Scientist: How does an antibody grip a surface crowded with carboxylates and amides, groups already well served by water? That is the problem at this site on a Knr4/Smi1-like domain-containing protein from Acetivibrio.

The target sequence is MDYKEQILKLIQDYGEEDDFTGVSNSANILKVEEMLGLKLPKSYKWFIENYGHGGINGVEVYGISKADIPSCVRHTNNYRQYGLPVELVVIENCDEWLYCIDTGKMVDDECPIVRWDKNSKSTFLSFNNFYEYLYNRFNDNID

The starting antibody Fv is VH: QVQLQESGPGLVAPSQSLSITCTVSGFSLSNSYINWVRQPPGKGLEWLGMIMPRDRTSYNSALKSRLSISKDNSKSQVFLKMNSLHTDDTARYYCARSKGRRMKYWGQGTTLTVSS VL: DIVLTQSPASLSASVGETVTITCRASGNIDAELAWYQQKQGKSPQLLVYYTSNLKDGVPSRFSGSGSGTQYSLKINSLQPEDFGSYYCQHYYTLPYTFGGGTKLEIK

Here is the predicted structure of the unmutated complex.
């Protein structure tokens, strides 16, 4: 079972009402890319298209919420003012660090996921792609 | 349906300790974030702390030295313990389950009075 | 810790009026803010999360907005069931904090 299938199973098993803001169309995703000035990986576009913004098991992944400015755009633009590299897209706030998509290292429409430490401003590779990131984040928050 | 219900001693003397139990049903504690919030009479809400999966905890900075939150998944119970009670700790105490980092499901609360 | 300052602390209004409640944060909370309603003698109930997303079942006359440190909850066409207390709460960083509350009373 690949990561995408495992993510779908976790959402089925643990998902609840209001965990996600819901579906978005491809025109909204193209607008996100325009606002960021970056191309997004196929796996993250799948997440936004089907789920928008949100998560399970206490995890909240940015994307397109019901707000005027998509949450991934809002957070990315905010942290660009504080030294976030311009190729990084913010997808989760973990208090002391951010998880980000590294669009500067796109291969076959996929990108690695990095940790950007807010204080040191250092970047660390954390996952090979968005599906691996999402599976591990959802799965690691269970006793 | 998700339910949370608080139970506690009702009345406690100053300097003693408080133990309040949150009993839950309709969901598993194993993947849940449970918050404790209190409300003094006629006043606002105060976040006390939370327990997360793998028994990780976080506490209100001003109260951290007096608070302990623990759980027992097999009993579907979360416990709030507070030491060295003052009359200012008189409040209604709630447990609430987070969805993400927002408190979607609340118990009815239980009143604690700290009085001699 | 991030301090949330709500204003006004209390507000009197008539059924059918539109009111706005504000929540100012002492530092950037980047839209990670929720609003709760508490009716007299009841538990708080989540209304809005992530600044503007209504919880399922919340009437569309409620709306949230804001960014950075400034946030608001607007209630259009007040109904009798809307009177009570309102609290903002951030979840941007630990510890979480609530605003001091706004009591909305019938005039």
């Amino acid at each position: 079972m690949d990561y995408k299938e495992q993510i779908l199973k976790l959402i089925q098993d643990y998902g609840e009402e209001d965990d996600f803001t819901g579906v978005s169309n491809s025109a909204n995703i193209l607008k996100v890319e325009e606002m960021l000035g970056l191309k997004l990986p196929k796996s993250y576009k799948w997440f936004i298209e089907n789920y928008g913004h949100g998560g399970i098991n206490g995890v909240e992944v940015y994307g397109i919420s019901k707000a005027d400015i998509p949450s991934c755009v809002r957070h990315t633009n905010n942290y660009r003012q504080y030294g976030l590299p311009v190729e990084l897209v913010v997808i989760e706030n973990c208090d002391e660090w951010l998880y980000c998509i590294d669009t500067g290292k796109m291969v076959d429409d996929e990108c690695p996921i990095v940790r950007w430490d807010k204080n040191s401003k250092s970047t660390f590779l954390s996952f090979n792609n968005f599906y691996e990131y999402l599976y591990n984040r959802f799965n690691d928050n269970i006793d | 349906q998700v339910q949370l219900q608080e139970s506690g001693p009702g009345l406690v003397a100053p300097s003693q300790s408080l133990s309040i139990t949150c009993t839950v049903s309709g969901f598993s504690l194993s993947n849940s974030y449970i918050n404790w919030v209190r409300q003094p009479p006629g006043k606002g809400l105060e976040w006390l702390g939370m327990i997360m999966p793998r028994d990780r905890t976080s506490y209100n900075s001003a109260l951290k030295s007096r608070l302990s939150i623990s759980k027992d998944n097999s009993k579907s119970q979360v416990f709030l313990k507070m030491n060295s009670l003052h009359t200012d700790d008189t409040a209604r105490y709630y447990c609430a389950r987070s969805k993400g980092r927002r408190m979607k499901y609340w118990g009815q609360g239980t009143t604690l009075t700290v009085s001699s | 810790d991030i301090v949330l300052t709500q204003s006004p602390a209390s507000l009197s209004a008539s059924v059918g009026e539109t009111v706005t409640i504000t929540c100012r944060a002492s530092g950037n909370i980047d839209a990670e803010l929720a609003w709760y309603q508490q009716k007299q003698g009841k538990s708080p109930q989540l209304l809005v999360y992530y600044t503007s997303n209504l919880k399922d079942g919340v009437p569309s006359r409620f709306s949230g907005s804001g960014s950075g440190t400034q946030y608001s909850l607007k209630i259009n066409s007040l109904q009798p069931e809307d009177f009570g207390s309102y609290y903002c709460q951030h979840y941007y960083t630990l510890p979480y904090t609530f605003g001091g509350g706004t009591k909305l009373e019938i005039k």

Colleague: It has to replace that water with suitable partners. All structures here, and all verdicts on whether binding goes up, down or nowhere, are computed rather than measured. HC and LC mark the antibody's heavy and light chains, each numbered sequentially, and other residues are the target's. The reference is the best design so far.

Scientist: HC Gly100, in CDR-H3, grazes target Gly58. What does HC Gly100→Ala do?

Colleague: The mutant ranks about level with the start. The methyl rests against Glu60, apparently tolerated but of little use, so glycine stays.

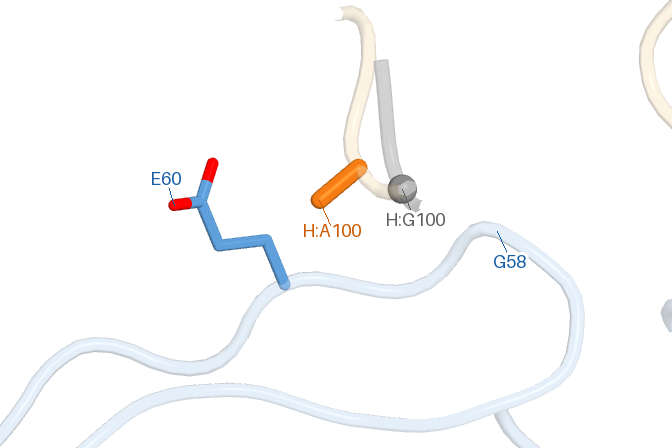
HC Gly100→Ala near Gly58 and Glu60, with the old side chain gray, the new one orange and target residues blue. Dashes in these pictures mark polar contacts in a single prediction; only those that persist from model to model count as bonds in the text.

Scientist: LC Asn53, in CDR-L2, skims Ser65, Lys66 and Ala67. What about LC Asn53→Val?

Colleague: Predicted affinity rises sharply, making this the reference. Valine packs against Lys66, and LC Tyr50 gains contact with Ala67. A small nonpolar group probably suits lysine's hydrocarbon stem better than an amide that must shed water.

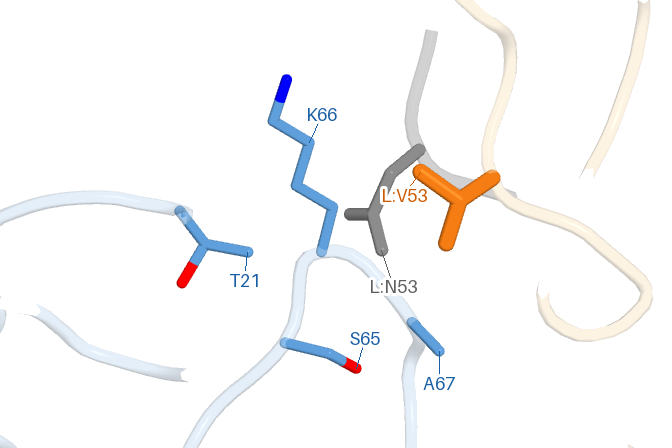
LC Asn53→Val beside target Ser65, Lys66 and Ala67.

Scientist: Next door, LC Ser52 only brushes Ala67. And LC Ser52→Thr?

Colleague: The ranking hardly moves. Threonine makes the same marginal contact, so its extra methyl seems to find nothing to cover. Serine stays.

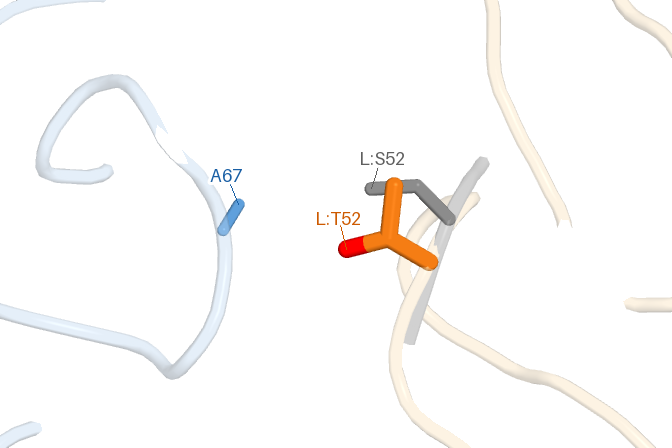
LC Ser52→Thr near target Ala67.

Scientist: LC Tyr50 lies against Ser65, Ala67 and Ser71 and hydrogen-bonds to His75. How does LC Tyr50→Leu fare?

Colleague: The modelled interface deteriorates badly. Leucine only grazes this patch, and distant HC bonds to Asn141 and Asp143 disappear. The site likely needs the ring's breadth, the hydroxyl or both, so tyrosine remains.

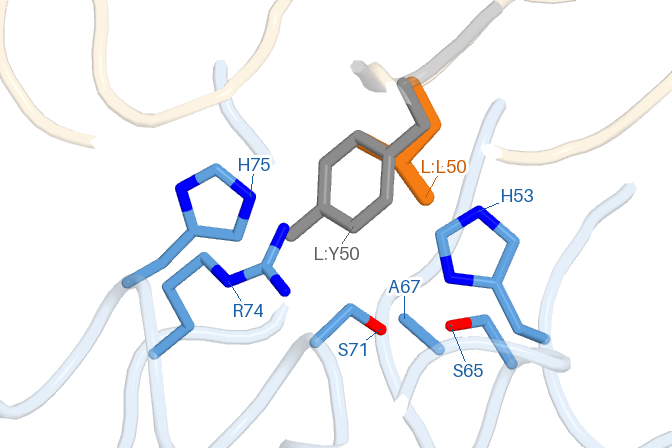
LC Tyr50→Leu among target Ser65, Ala67, Ser71 and His75.

Scientist: LC Tyr92, in CDR-L3, hydrogen-bonds to Tyr79 and, through its backbone, to Asn93. What follows from LC Tyr92→Ile?

Colleague: Predicted affinity is essentially unchanged, and the mutation is set aside. The Tyr79 bond goes while the backbone bond survives, suggesting that this tyrosine's side chain is dispensable.

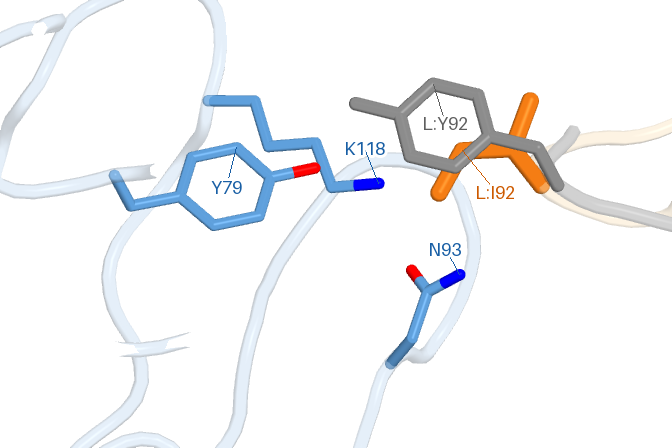
LC Tyr92→Ile near target Tyr79 and Asn93.

Scientist: HC Arg54, in CDR-H2, rests on Asp140 and bonds to the backbones of Asp140 and Ile142, while its own backbone bonds to Asp143. What of HC Arg54→Lys?

Colleague: It ranks about the same, so arginine stays. Only the bond to Asp143 persists. Perhaps that bond and a positive charge are enough beside this acidic tail.

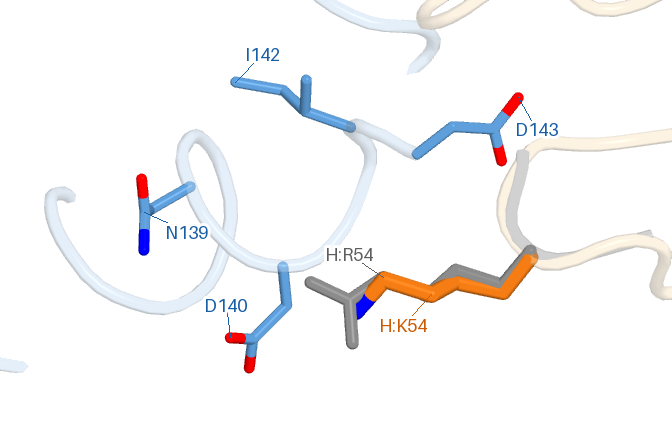
HC Arg54→Lys beside target Asp140, Ile142 and Asp143.

Scientist: In the reference, HC Arg56 lightly touches Asn141. What happens with HC Arg56→Pro?

Colleague: That is predicted to weaken binding greatly and is dropped. Proline makes no lasting target contact, and HC Tyr33 loses its bond to Asn141. Such small changes explain little; proline may distort CDR-H2, or the lost charge may matter.

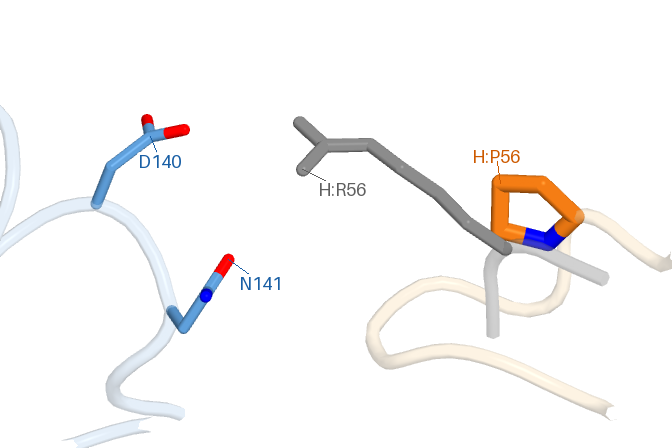
HC Arg56→Pro near target Asp140 and Asn141.

Scientist: HC Tyr33, in CDR-H1, sits against Gly58 and hydrogen-bonds to Asn141. What does HC Tyr33→Phe show?

Colleague: The modelled interface is neither better nor worse. Phenylalanine packs against both residues without the hydrogen bond, so the hydroxyl seems to add little. The reference stands.

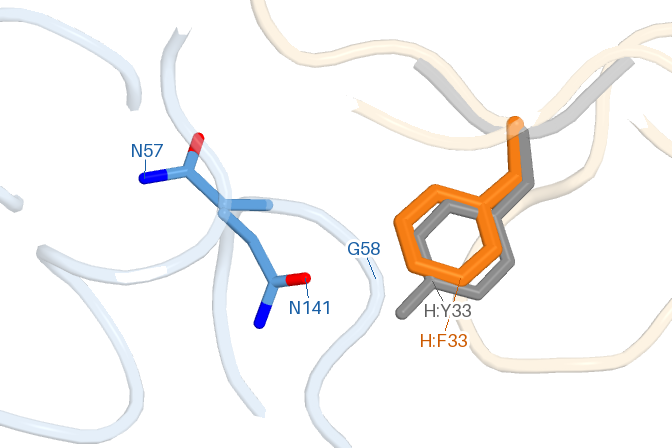
HC Tyr33→Phe near target Gly58 and Asn141.

Scientist: HC Asn31 nestles against Asn57 and hydrogen-bonds to it. How about HC Asn31→Leu?

Colleague: The mutant ranks far worse and is discarded. Leucine contacts Tyr14, Asn141 and Ile142 instead, while HC Ser30 loses Asp143 and HC Tyr33 loses its Asn141 bond. The new greasy contacts apparently cannot replace an amide pairing that may position the loop.

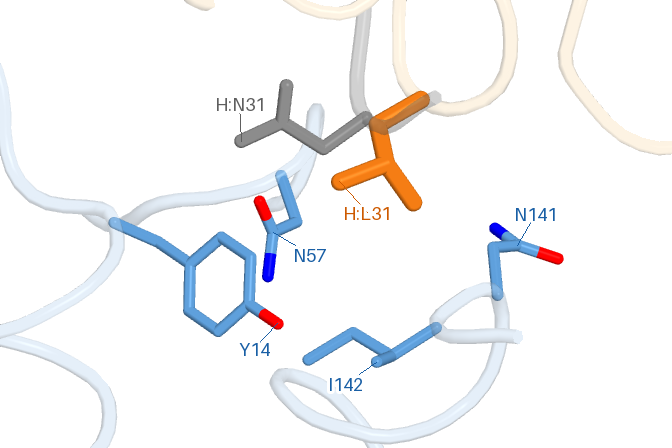
HC Asn31→Leu among target Tyr14, Asn57, Asn141 and Ile142.

Scientist: Back at HC Gly100, with its faint touch on Gly58, what does HC Gly100→Ser give?

Colleague: Predicted affinity holds steady. Like alanine, serine leans on Glu60. Neither small side chain seems to offer an advantage, so glycine is kept.

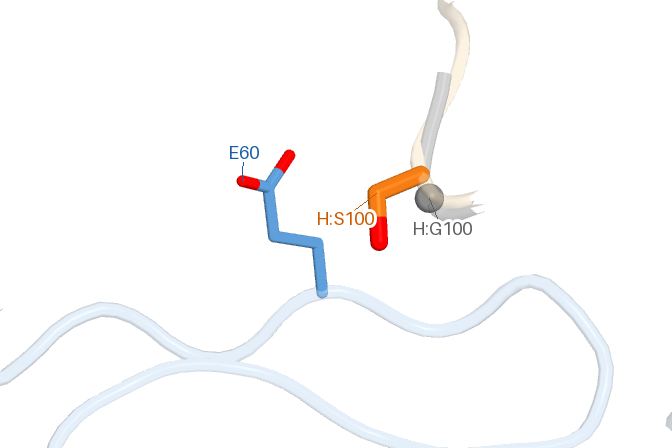
HC Gly100→Ser beside target Glu60.

Scientist: Its neighbour HC Lys99 forms salt bridges with Glu16 and Asp19. And HC Lys99→His?

Colleague: Predicted affinity falls, so lysine remains. Histidine touches Glu16 and Asn57 and hydrogen-bonds to Asp19, but the salt bridges vanish, as do HC bonds to Asp143. A shorter, mostly neutral side chain is probably a poor match for clustered carboxylates.

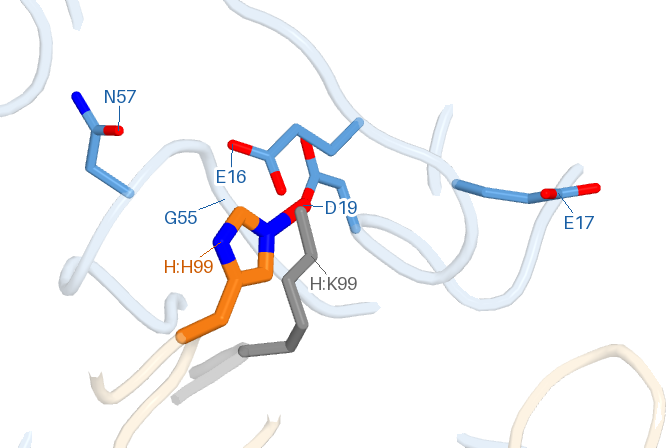
HC Lys99→His near target Glu16, Asp19 and Asn57.

Scientist: LC Leu94, in CDR-L3, bonds to Asp95 through its backbone. What comes of LC Leu94→Arg?

Colleague: It is predicted to strengthen binding and joins LC Val53 in the reference. Arginine keeps the backbone bond and adds a salt bridge to Asp95. That charge pairing plausibly outweighs the loss of LC Thr93's hydrogen bond to the same aspartate.

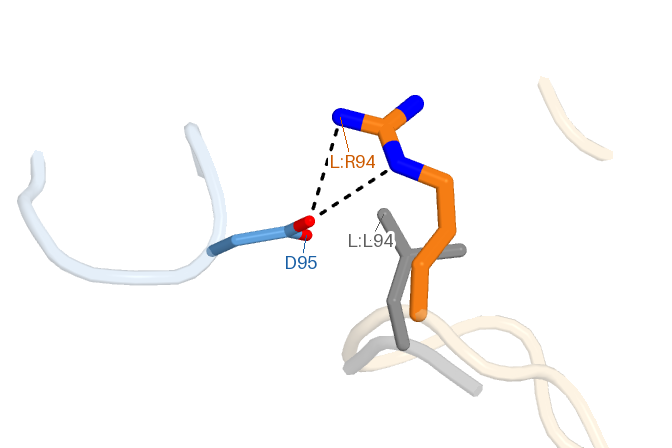
LC Leu94→Arg beside target Asp95.

Scientist: With LC Arg94 holding Asp95 by backbone and charge, what does LC Arg94→Asn do?

Colleague: The mutant ranks worse, so arginine is retained. Asparagine scarcely reaches Asp95, although HC Arg101 switches to it from Glu60. Since leucine also trails arginine, reach and positive charge seem to count for more than polarity alone.

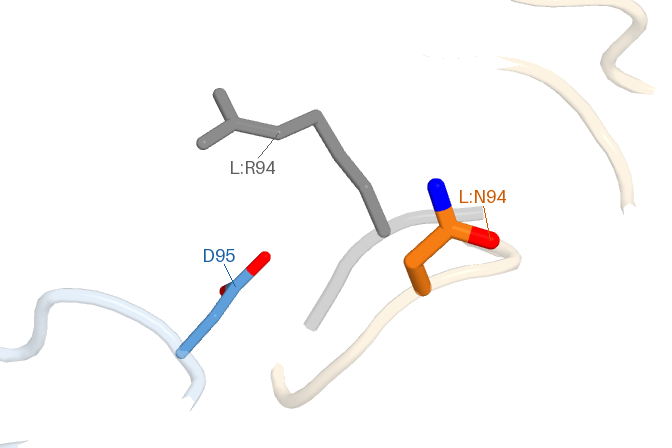
LC Arg94→Asn beside target Asp95.

Scientist: LC Asn28, in CDR-L1, now just brushes Asn78 and Tyr82. What about LC Asn28→Lys?

Colleague: Predicted affinity drops steeply, and asparagine stays. Lysine packs against Tyr82 with no clear losses elsewhere, so the contacts don't explain it. One possibility is that positive charge is unwelcome near the helix carrying Arg74.

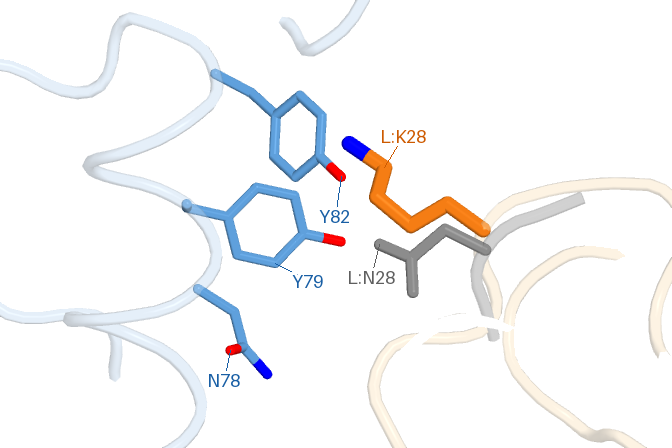
LC Asn28→Lys near target Asn78, Tyr79 and Tyr82.

Scientist: HC Tyr33 still lies against Gly58 and bonds to Asn141. How does HC Tyr33→Glu compare?

Colleague: The modelled interface improves, and the mutation is carried forward. Glutamate has only a glancing contact with Gly58. Elsewhere, HC Arg102 trades Asp18's backbone for a salt bridge with Glu60, and LC Arg94 packs against Asp95. That HC Arg102 switch also appears in mutants that rank no better, so the cause is unclear. Removing the ring, which phenylalanine keeps, may let the loops settle, or the charge may help organize nearby antibody arginines.

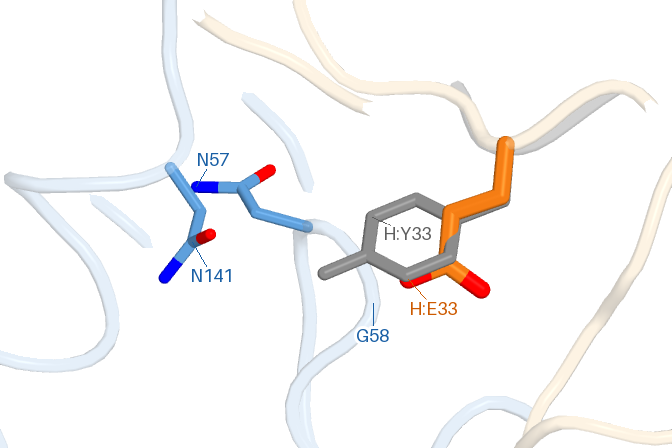
HC Tyr33→Glu near target Asn57, Gly58 and Asn141.

Scientist: LC Tyr49, in the framework, makes slight contact with Lys66. And LC Tyr49→Asn?

Colleague: It ranks on a par with the reference and is not adopted. Asparagine has no stable target contact, which suggests the ring contributes little directly.

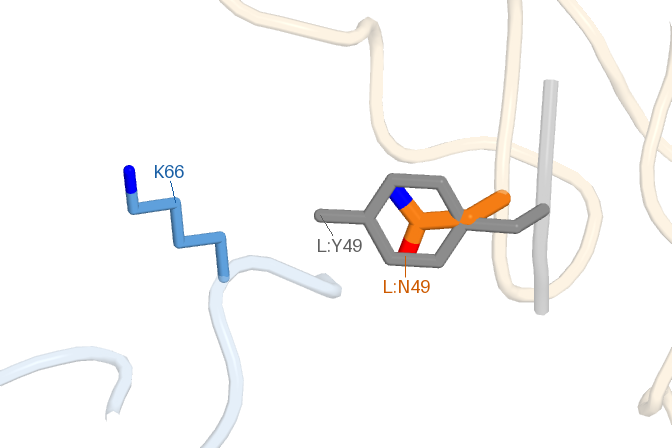
LC Tyr49→Asn near target Lys66.

Scientist: Which design comes out best overall?

Colleague: The one combining LC Asn53→Val, LC Leu94→Arg and HC Tyr33→Glu. It ranks far above the start, and its interface is predicted with confidence.

Its sequence is VH: QVQLQESGPGLVAPSQSLSITCTVSGFSLSNSEINWVRQPPGKGLEWLGMIMPRDRTSYNSALKSRLSISKDNSKSQVFLKMNSLHTDDTARYYCARSKGRRMKYWGQGTTLTVSS VL: DIVLTQSPASLSASVGETVTITCRASGNIDAELAWYQQKQGKSPQLLVYYTSVLKDGVPSRFSGSGSGTQYSLKINSLQPEDFGSYYCQHYYTRPYTFGGGTKLEIK

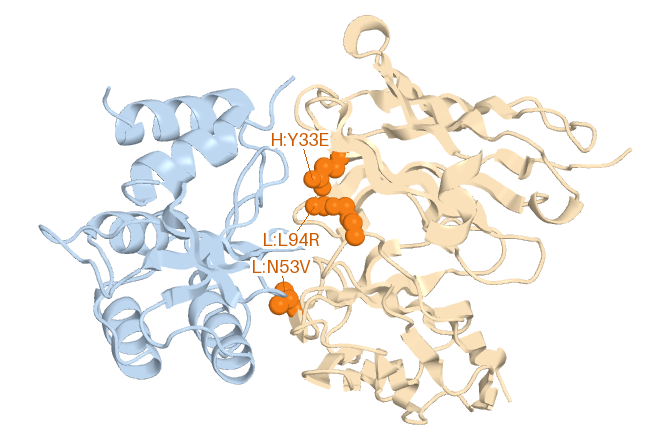
The whole final complex, with the target pale blue, the antibody pale orange and side chains that differ from the start as orange spheres.

Scientist: So what does this target want from a binder?

Colleague: The predictions favor long cationic side chains placed directly against carboxylates: HC Lys99 at Glu16 and Asp19, and LC Arg94 at Asp95. HC Arg97, Arg101, Arg102 and Lys104 extend that pattern across Glu16, Glu60 and Asp18, though their individual worth is untested. The predictions also favor tyrosine at LC 50 against Ser71 and His75, a small hydrophobe at LC 53 against Lys66 and Ala67, and asparagine at HC 31 facing Asn57. Glutamate outranks the aromatics at HC 33, for uncertain reasons.

HC 54 and 100 and LC 49, 52 and 92 tolerate the substitutions tried without predicted gain. The changes to avoid are proline at HC 56, leucine at HC 31 or LC 50, loss of charge at HC 99 or LC 94, and lysine at LC 28, where the added charge finds no acidic partner.